The target is the flagellar secretion chaperone FliS from Geobacteraceae.

Target sequence: MPANFNPYKQTQITTASPEKLLLMLYDGAISNCRQAQDRLSRKDLAGKGVYIGKALAIVGELLSTLNHEVGGDIAVNLERLYMYVMDELTRANVEGRAKSLDDAMQVMSTLREAWTQAIEQQRNERCLASAPAPVGRMAAAG

Starting minibinder sequence: MSEEEKKLARLVFQAFQDIVMEEGGITYEEQIKKIKEKLEKKGYNLSEEEVAEIFFEVFKKLL

Predicted starting complex, target first:
């Protein structure tokens, strides 16, 4: 690093990946749903509403990240799943339904797992395809 | 992806969506099993592992 270093350049390059942002949004939405679930169980309806509102905002951001040019029909289906999650969060908020909150969280968790596996497989494919000479590969395995 | 692979990916994801609409949120493992069952009714003989791989491939295409 130079003496007048800018650590944000290195960090932003390594942390700005669309994949990491996507998982952060999922984690944020699920975390807010867990907080809402806790507040609902303690009959703190105002607190529940705050966390559901935050979860709804994050699912809205997930909708905005969809690449319809690449995804086509699959992006449309994923959009509908996000709309289902938003409907269930709204029902949990309006009706105080713990099951609606559980259903939303479970769908988000399933989607997060799918993204995690896809990202890991893509990273492994790029690593194997671009890994030169045996030295680096053996170190990665060890 | 081939046109056949794209069709299968759409069927897998549509089955996932249908299960969510019909049963709500169920566990990931239950989702894979039910997707497999829906595809068997359409004539596809896939293992749970093959269904999961296709499901992940859908998301890889969106990356």
């Amino acid at each position: 690093m130079p003496a007048n270093f800018n650590p944000y350049k290195q960090t932003q390059i390594t942390t700005a990946s669309p994949e990491k942002l996507l998982l952060m949004l999922y984690d944020g939405a699920i975390s807010n749903c867990r907080q809402a679930q806790d507040r609902l169980s303690r009959k703190d309806l105002a607190g529940k509403g705050v966390y559901i509102g935050k979860a709804l905002a994050i699912v809205g951001e997930l909708l905005s990240t969809l690449n319809h040019e690449v995804g086509g029909d699959i992006a449309v289906n994923l959009e509908r799943l996000y709309m289902y999650v938003m409907d269930e969060l709204t029902r949990a908020n309006v009706e105080g339904r713990a099951k609606s909150l559980d259903d939303a969280m479970q769908v988000m968790s399933t989607l997060r797992e799918a993204w995690t596996q896809a990202i890991e497989q893509q990273r492994n494919e790029r690593c194997l395809a671009s890994a030169p000479a045996p030295v680096g590969r053996m170190a990665a395995a060890g | 992806m081939s046109e056949e692979e794209k069709k299968l990916a759409r069927l897998v994801f549509q089955a996932f969506q249908d299960i969510v609409m019909e049963e709500g949120g169920i566990t990931y493992e239950e989702q894979i099993k039910k997707i497999k069952e829906k595809l068997e009714k359409k004539g596809y003989n896939l293992s749970e592992e093959e269904v999961a791989e296709i499901f992940f491939e859908v998301f890889k295409k969106l990356l």

All structures and binding effects described here are computed, not measured.

What does proline in place of the binder's Lys60 do to binding?

Prediction: Binding is reduced, so the starting design remains the incumbent, the best so far. Lys60, in helix 3, forms a salt bridge with target Glu125. Proline removes that charge and tends to disrupt helices. Either could matter, but the mutant cannot be placed reliably on the target.

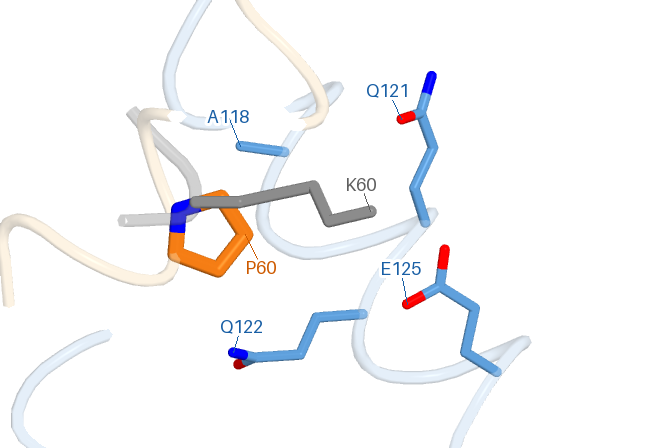
Proline (orange) in place of Lys60 (gray), overlaid on the earlier pose, with target Ala118, Gln121, Gln122 and Glu125 (blue). Only one of the repeated predictions is pictured each time, with dashes for its possible hydrogen bonds; the text follows the consensus of the predictions, so the two can differ.

If the binder carried threonine in place of Phe56, would it bind more strongly?

Prediction: Yes, much more strongly, and this mutant becomes the incumbent. The helix 3 phenylalanine lies against target Ala114 and Gln117, whereas threonine meets Gln117 and Ala118. Binder Ile26 also gains a backbone hydrogen bond to target Gln106. A smaller side chain may let the binder settle more comfortably.

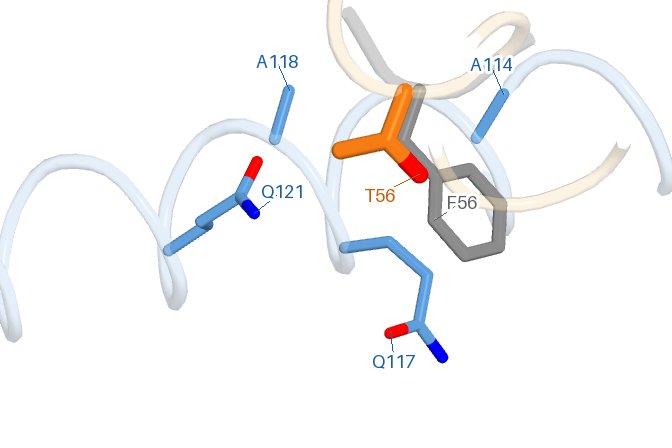
Threonine in place of Phe56, with target Ala114, Gln117, Ala118 and Gln121.

Is lysine in place of the binder's Gly24 expected to increase affinity?

Prediction: No; a large decrease is expected, and glycine stays. This loop residue only grazes target Tyr84 and Asp103. Lysine rests against Asp103 but brings its positive charge near target Lys99, while binder Val20 loses target Leu81 and Tyr84. Repulsion or a strained loop may displace helix 1.

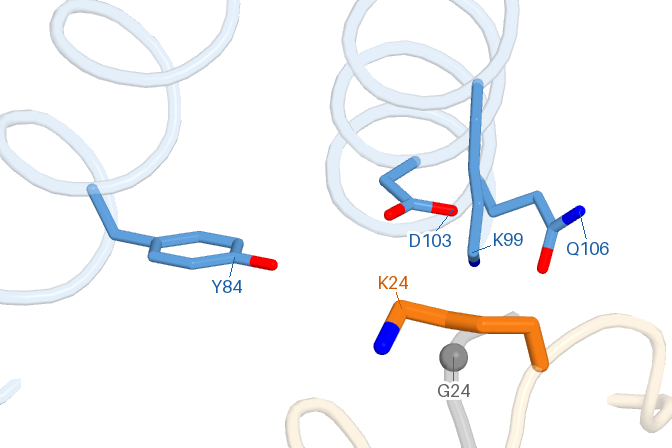
Lysine in place of Gly24, with the old binder overlaid on the new pose beside target Tyr84, Lys99 and Asp103.

With lysine in place of Ala52 and alanine in place of Val58, is the binder a weaker or stronger partner?

Prediction: Stronger, it appears, and both helix 3 mutations are kept. Position 52 has no lasting target contact before or after, and Ala58 only brushes target Ile74, which valine pressed against. Hydrogen bonds shift: binder Gln17 and Glu57 gain them to target Asn77 and Gln121, while binder Ile26 and Lys60 lose theirs to Gln106 and Gln121. The contacts offer no clear explanation, and neither mutation can be credited alone.

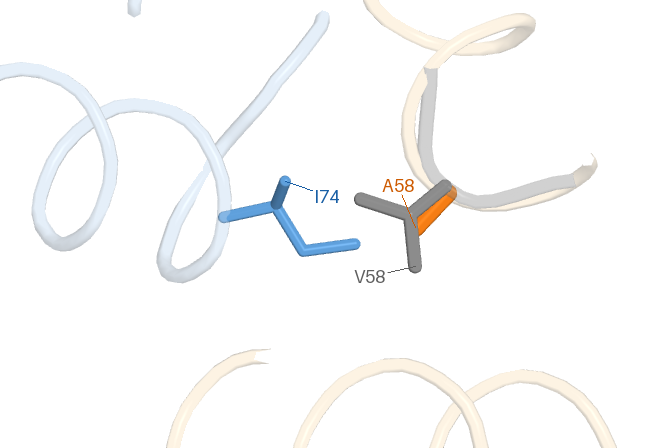
Alanine in place of Val58, with target Ile74.

In this new incumbent, would lysine in place of Gly24 be a gain or a loss for binding?

Prediction: A large loss, so it is dropped. Lysine again leans on target Asp103, giving up glycine's light touch on Tyr84 and Val107. Binder Phe13 loses target Leu78 and Leu81, again suggesting that a change in this loop unsettles helix 1.

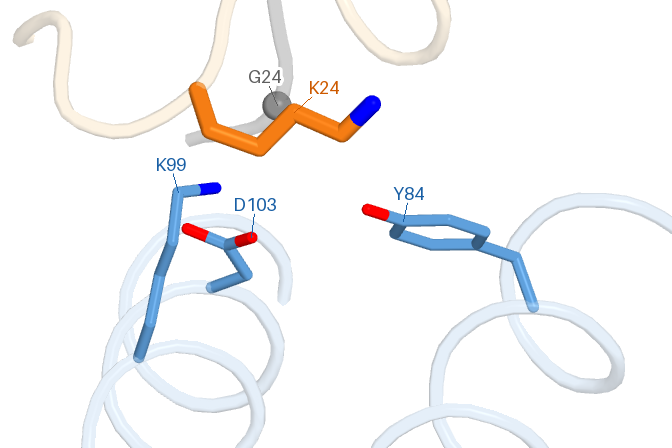
Lysine in place of Gly24, with the previous binder superimposed on the new pose near target Tyr84, Lys99 and Asp103.

Could valine in place of the binder's Leu62 weaken the interaction?

Prediction: Yes, it likely weakens it greatly, and leucine stays. At the end of helix 3, leucine fits against target Ile74, Ala75 and Trp115. Valine trades Ala75 for Leu78. It is still hydrophobic, so its shorter, beta-branched shape may be the problem.

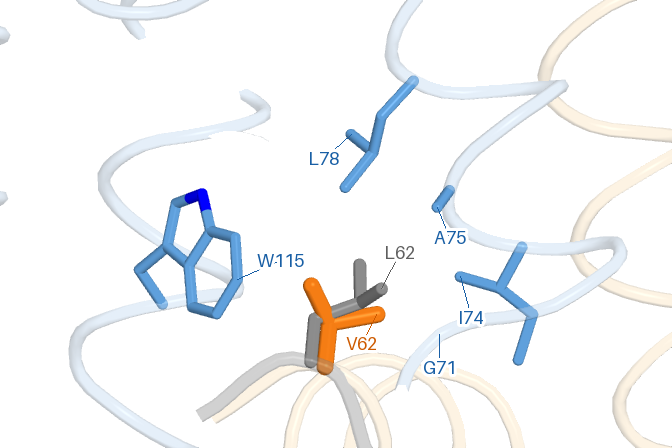
Valine in place of Leu62, with target Ile74, Ala75, Leu78 and Trp115.

How does binding respond when the binder has isoleucine in place of Met21 and arginine in place of Leu63?

Prediction: It is sharply reduced, and the incumbent stands. In helix 1, isoleucine loses methionine's contact with target Tyr84. The terminal arginine keeps target Trp115 and forms a salt bridge with Glu19, but leaves Ala118, Ile119 and Gln122. Lost packing at either position could outweigh the new charge pair.

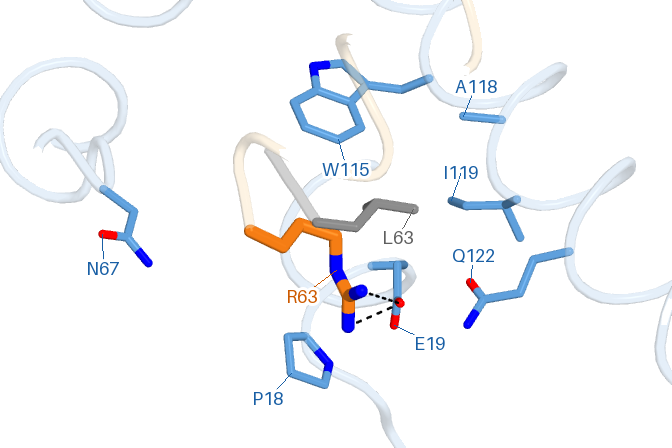
Arginine in place of Leu63, with target Glu19, Trp115, Ala118, Ile119 and Gln122.

If the binder carried asparagine in place of Phe59 and glutamine in place of Lys60, would binding get stronger?

Prediction: No, it would weaken greatly, so neither is kept. In helix 3, Phe59 covers target Leu111, Ala114 and Trp115, and Lys60 pairs with target Glu125. The mutant has no dependable pose, but losing the hydrophobic ring, the charge or both is a plausible cause.

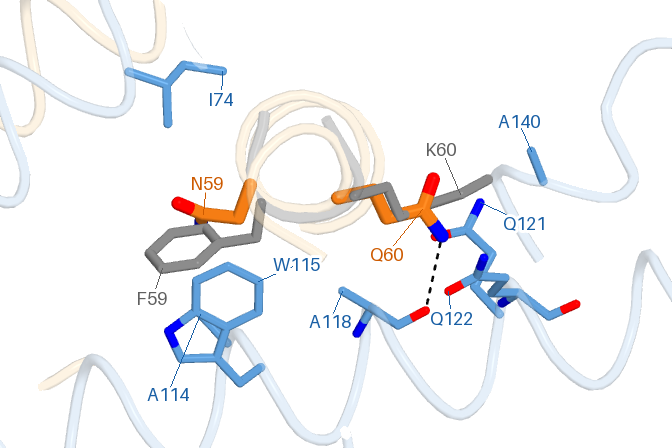
Asparagine in place of Phe59 and glutamine in place of Lys60, with target Ala114, Trp115, Ala118 and Gln122.

Is lysine in place of the binder's Gln17 expected to raise affinity?

Prediction: Yes, an increase is expected, and the mutant takes over as incumbent. Lysine keeps this helix 1 position against target Asn77, Arg80 and Leu81. Yet the hydrogen bonds from binder Gln17 and Gln14 to Asn77 disappear, and the new charge sits near the positive Arg80. These contacts do not explain the gain.

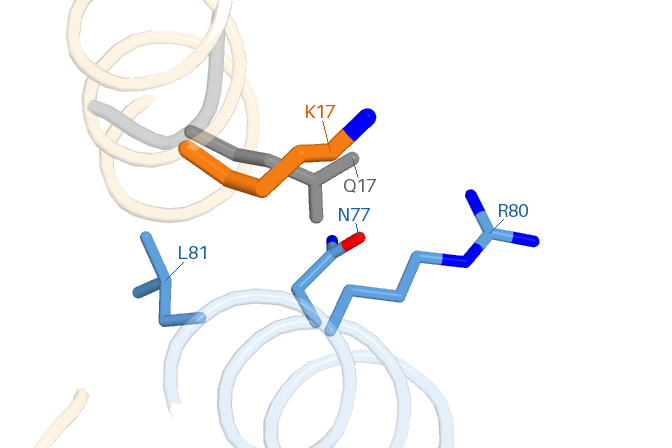
Lysine in place of Gln17, with target Asn77, Arg80 and Leu81.

Is a binder with asparagine in place of Gln14 and methionine in place of Leu63 a weaker or stronger partner?

Prediction: Apparently neither, so the incumbent is retained. In helix 1, asparagine hydrogen-bonds to target Asn77, which glutamine only skims. Methionine keeps target Trp115, Ile119 and Gln122 and exchanges Ala118 for Glu19. A flexible hydrophobic chain may stand in for leucine, though the two mutations could also offset each other.

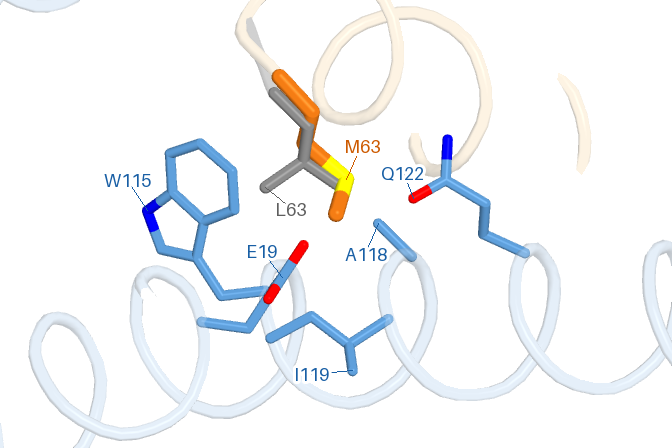
Methionine in place of Leu63, with target Glu19, Trp115, Ile119 and Gln122.

Would serine in place of the binder's Gly25 be a gain or a loss?

Prediction: A large loss, and glycine remains. Serine preserves the backbone hydrogen bond to target Asp103 and adds packing against Asp103 and Gln106, but binder Ile26 loses its backbone hydrogen bond to target Thr110. The loop may need a conformation that glycine adopts more easily.

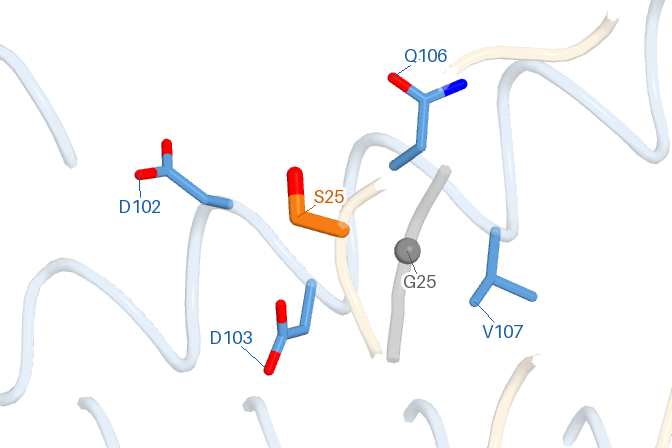
Serine in place of Gly25, with target Asp103, Gln106 and Val107.

Could asparagine in place of the binder's Ile26 weaken the interaction?

Prediction: Unlikely; it should stay similar, and the incumbent is unchanged. The loop backbone still hydrogen-bonds to target Thr110 and now also to Gln106, although the links from binder Arg10 to target Asp73 and binder Glu57 to target Gln121 are lost. Contact through the backbone may explain the tolerance.

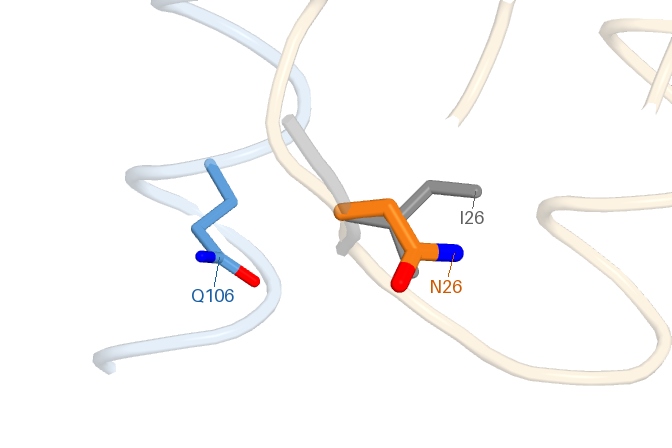
Asparagine in place of Ile26, with target Gln106.

What is the consequence for binding of isoleucine in place of the binder's Phe55?

Prediction: Reduced binding, so phenylalanine stays. Its ring reaches from helix 3 to target Ala114, whereas isoleucine makes no consistent target contact. Binder Arg10 and Phe13 also lose target Ile74 and Leu81, respectively, so the ring may help position helix 1.

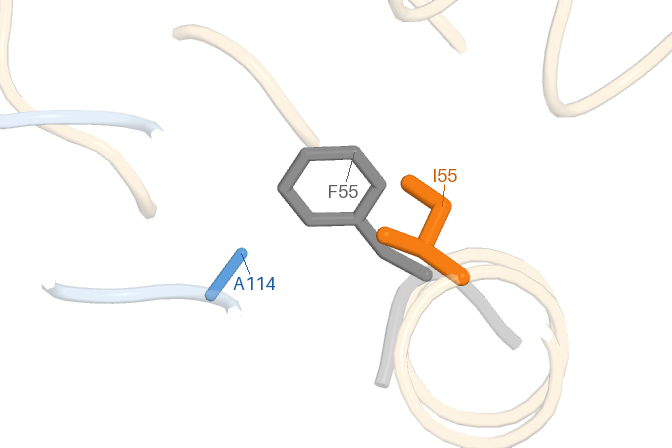
Isoleucine in place of Phe55, with target Ala114.

If the binder carried histidine in place of Leu63, would it hold the target more tightly?

Prediction: No, binding would weaken greatly, and the mutant is set aside. Histidine leaves leucine's site around target Trp115 and Ile119 for Leu22, Thr65 and Leu66, hydrogen-bonding to Tyr82. Binder Gly25 loses its bond to target Asp103. The polar ring seems ill suited to the original, largely hydrophobic patch.

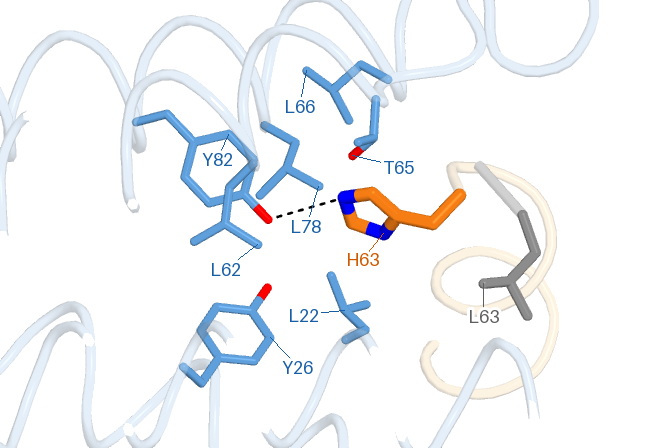
Histidine in place of Leu63, with the old binder overlaid on the new pose beside target Leu22, Thr65, Leu66 and Tyr82.

Are methionine in place of Thr56 and tyrosine in place of Leu63 expected to increase the binder's affinity?

Prediction: No; a large decrease is expected, and neither is adopted. Methionine keeps target Gln117 and Ala118 but loses Gln121. Tyrosine retains target Trp115 while moving, like histidine, to Leu22, Thr65, Leu66 and Tyr82. Binder Phe13 loses target Leu78 and Leu81. The resemblance casts suspicion on tyrosine, but its effect is not isolated.

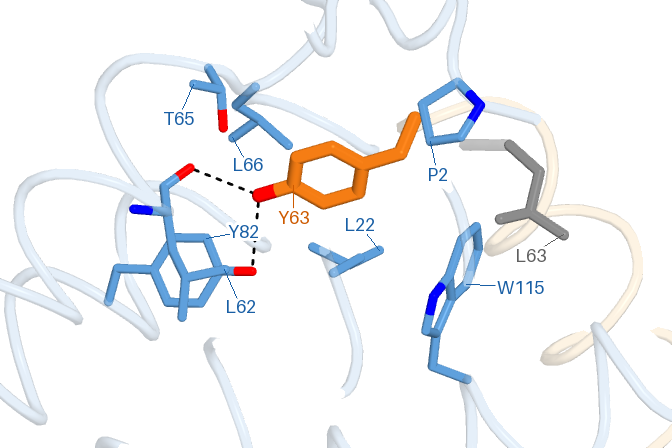
Tyrosine in place of Leu63, with target Leu22, Thr65, Leu66, Tyr82 and Trp115.

With methionine in place of Arg10 and leucine in place of Val20, is the binder a weaker or stronger partner?

Prediction: Much weaker, it appears, so both helix 1 mutations are discarded. Methionine touches target Asp73 but cannot form arginine's salt bridge. Leucine keeps target Leu81 and Val107 while trading Tyr84 for Thr110 and Leu111. The missing charge, the added bulk or both may be responsible.

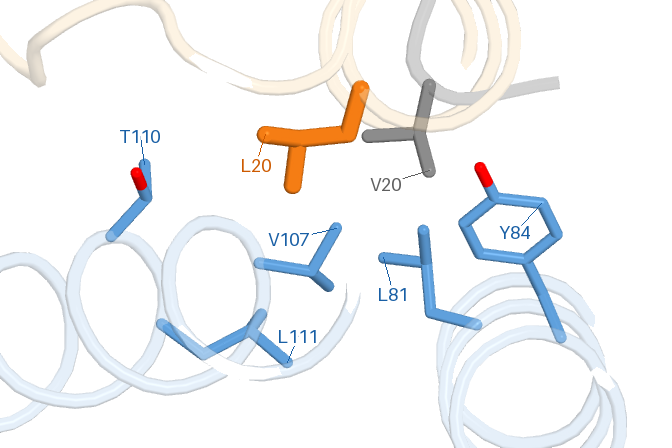
Leucine in place of Val20, with target Leu81, Tyr84, Val107, Thr110 and Leu111.

Would leucine in place of the binder's Phe16, together with arginine in place of Lys17, be a gain or a loss?

Prediction: A large loss, and the incumbent holds. In helix 1, leucine retains target Leu81 but misses Thr110 and Leu111, which the ring reaches. Arginine hydrogen-bonds to target Asn77, stays near the positive Arg80 and loses Leu81. Thinner hydrophobic packing is a likely cause, with either mutation potentially contributing.

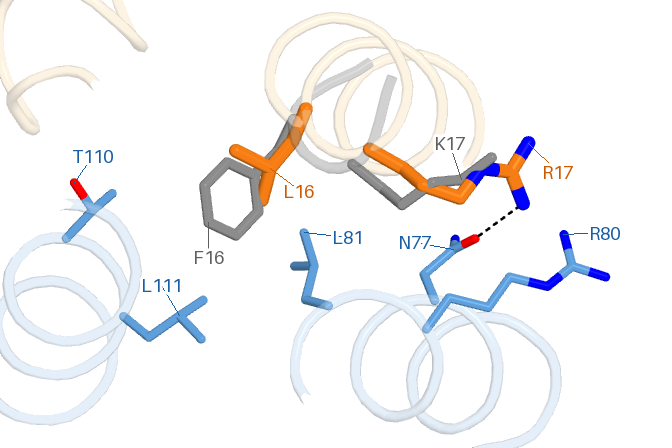
Leucine in place of Phe16 and arginine in place of Lys17, with target Asn77, Arg80, Leu81, Thr110 and Leu111.

The best design overall carries lysine in place of Gln17, lysine in place of Ala52, threonine in place of Phe56 and alanine in place of Val58. It is predicted to bind far better than the starting design.

Final sequence: MSEEEKKLARLVFQAFKDIVMEEGGITYEEQIKKIKEKLEKKGYNLSEEEVKEIFTEAFKKLL

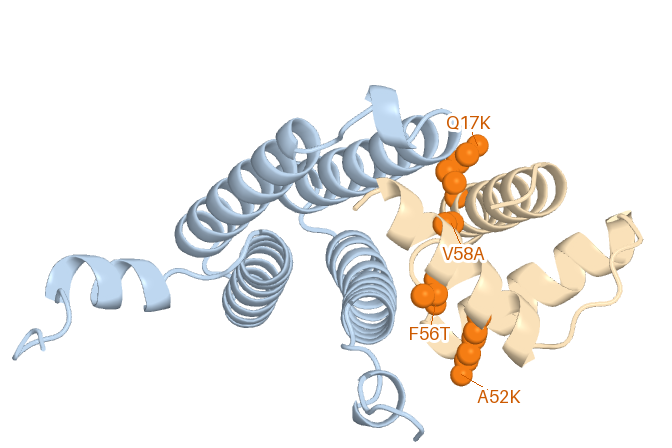
The final complex, with the target pale blue, the binder pale orange and the mutated side chains as orange spheres.

The predictions favor a binder that lays hydrophobic side chains from helices 1 and 3 across FliS. Binder Phe13, Phe16 and Val20 surround target Leu81, Phe55 and Phe59 cover target Ala114, and Leu62 and Leu63 meet target Trp115. Shape appears to matter too: phenylalanine is preferred to isoleucine at 55, and leucine to valine at 62. Position 63 favors leucine, or perhaps methionine.

Around this core, the predictions favor compact threonine at binder position 56, lysine at 17, and Lys52 with Ala58 as a pair. They support keeping the salt bridges from binder Arg10 and Lys60 to target Asp73 and Glu125, although neither bridge is tested cleanly. The loop does best with glycine at 24 and 25, while position 26 accepts isoleucine or asparagine.

The changes to avoid, by these predictions, are side chains on those glycines, proline at 60, and probably a polar ring or arginine at 63. Replacing Phe16 or Phe59 also looks risky, though that evidence comes only from double mutants.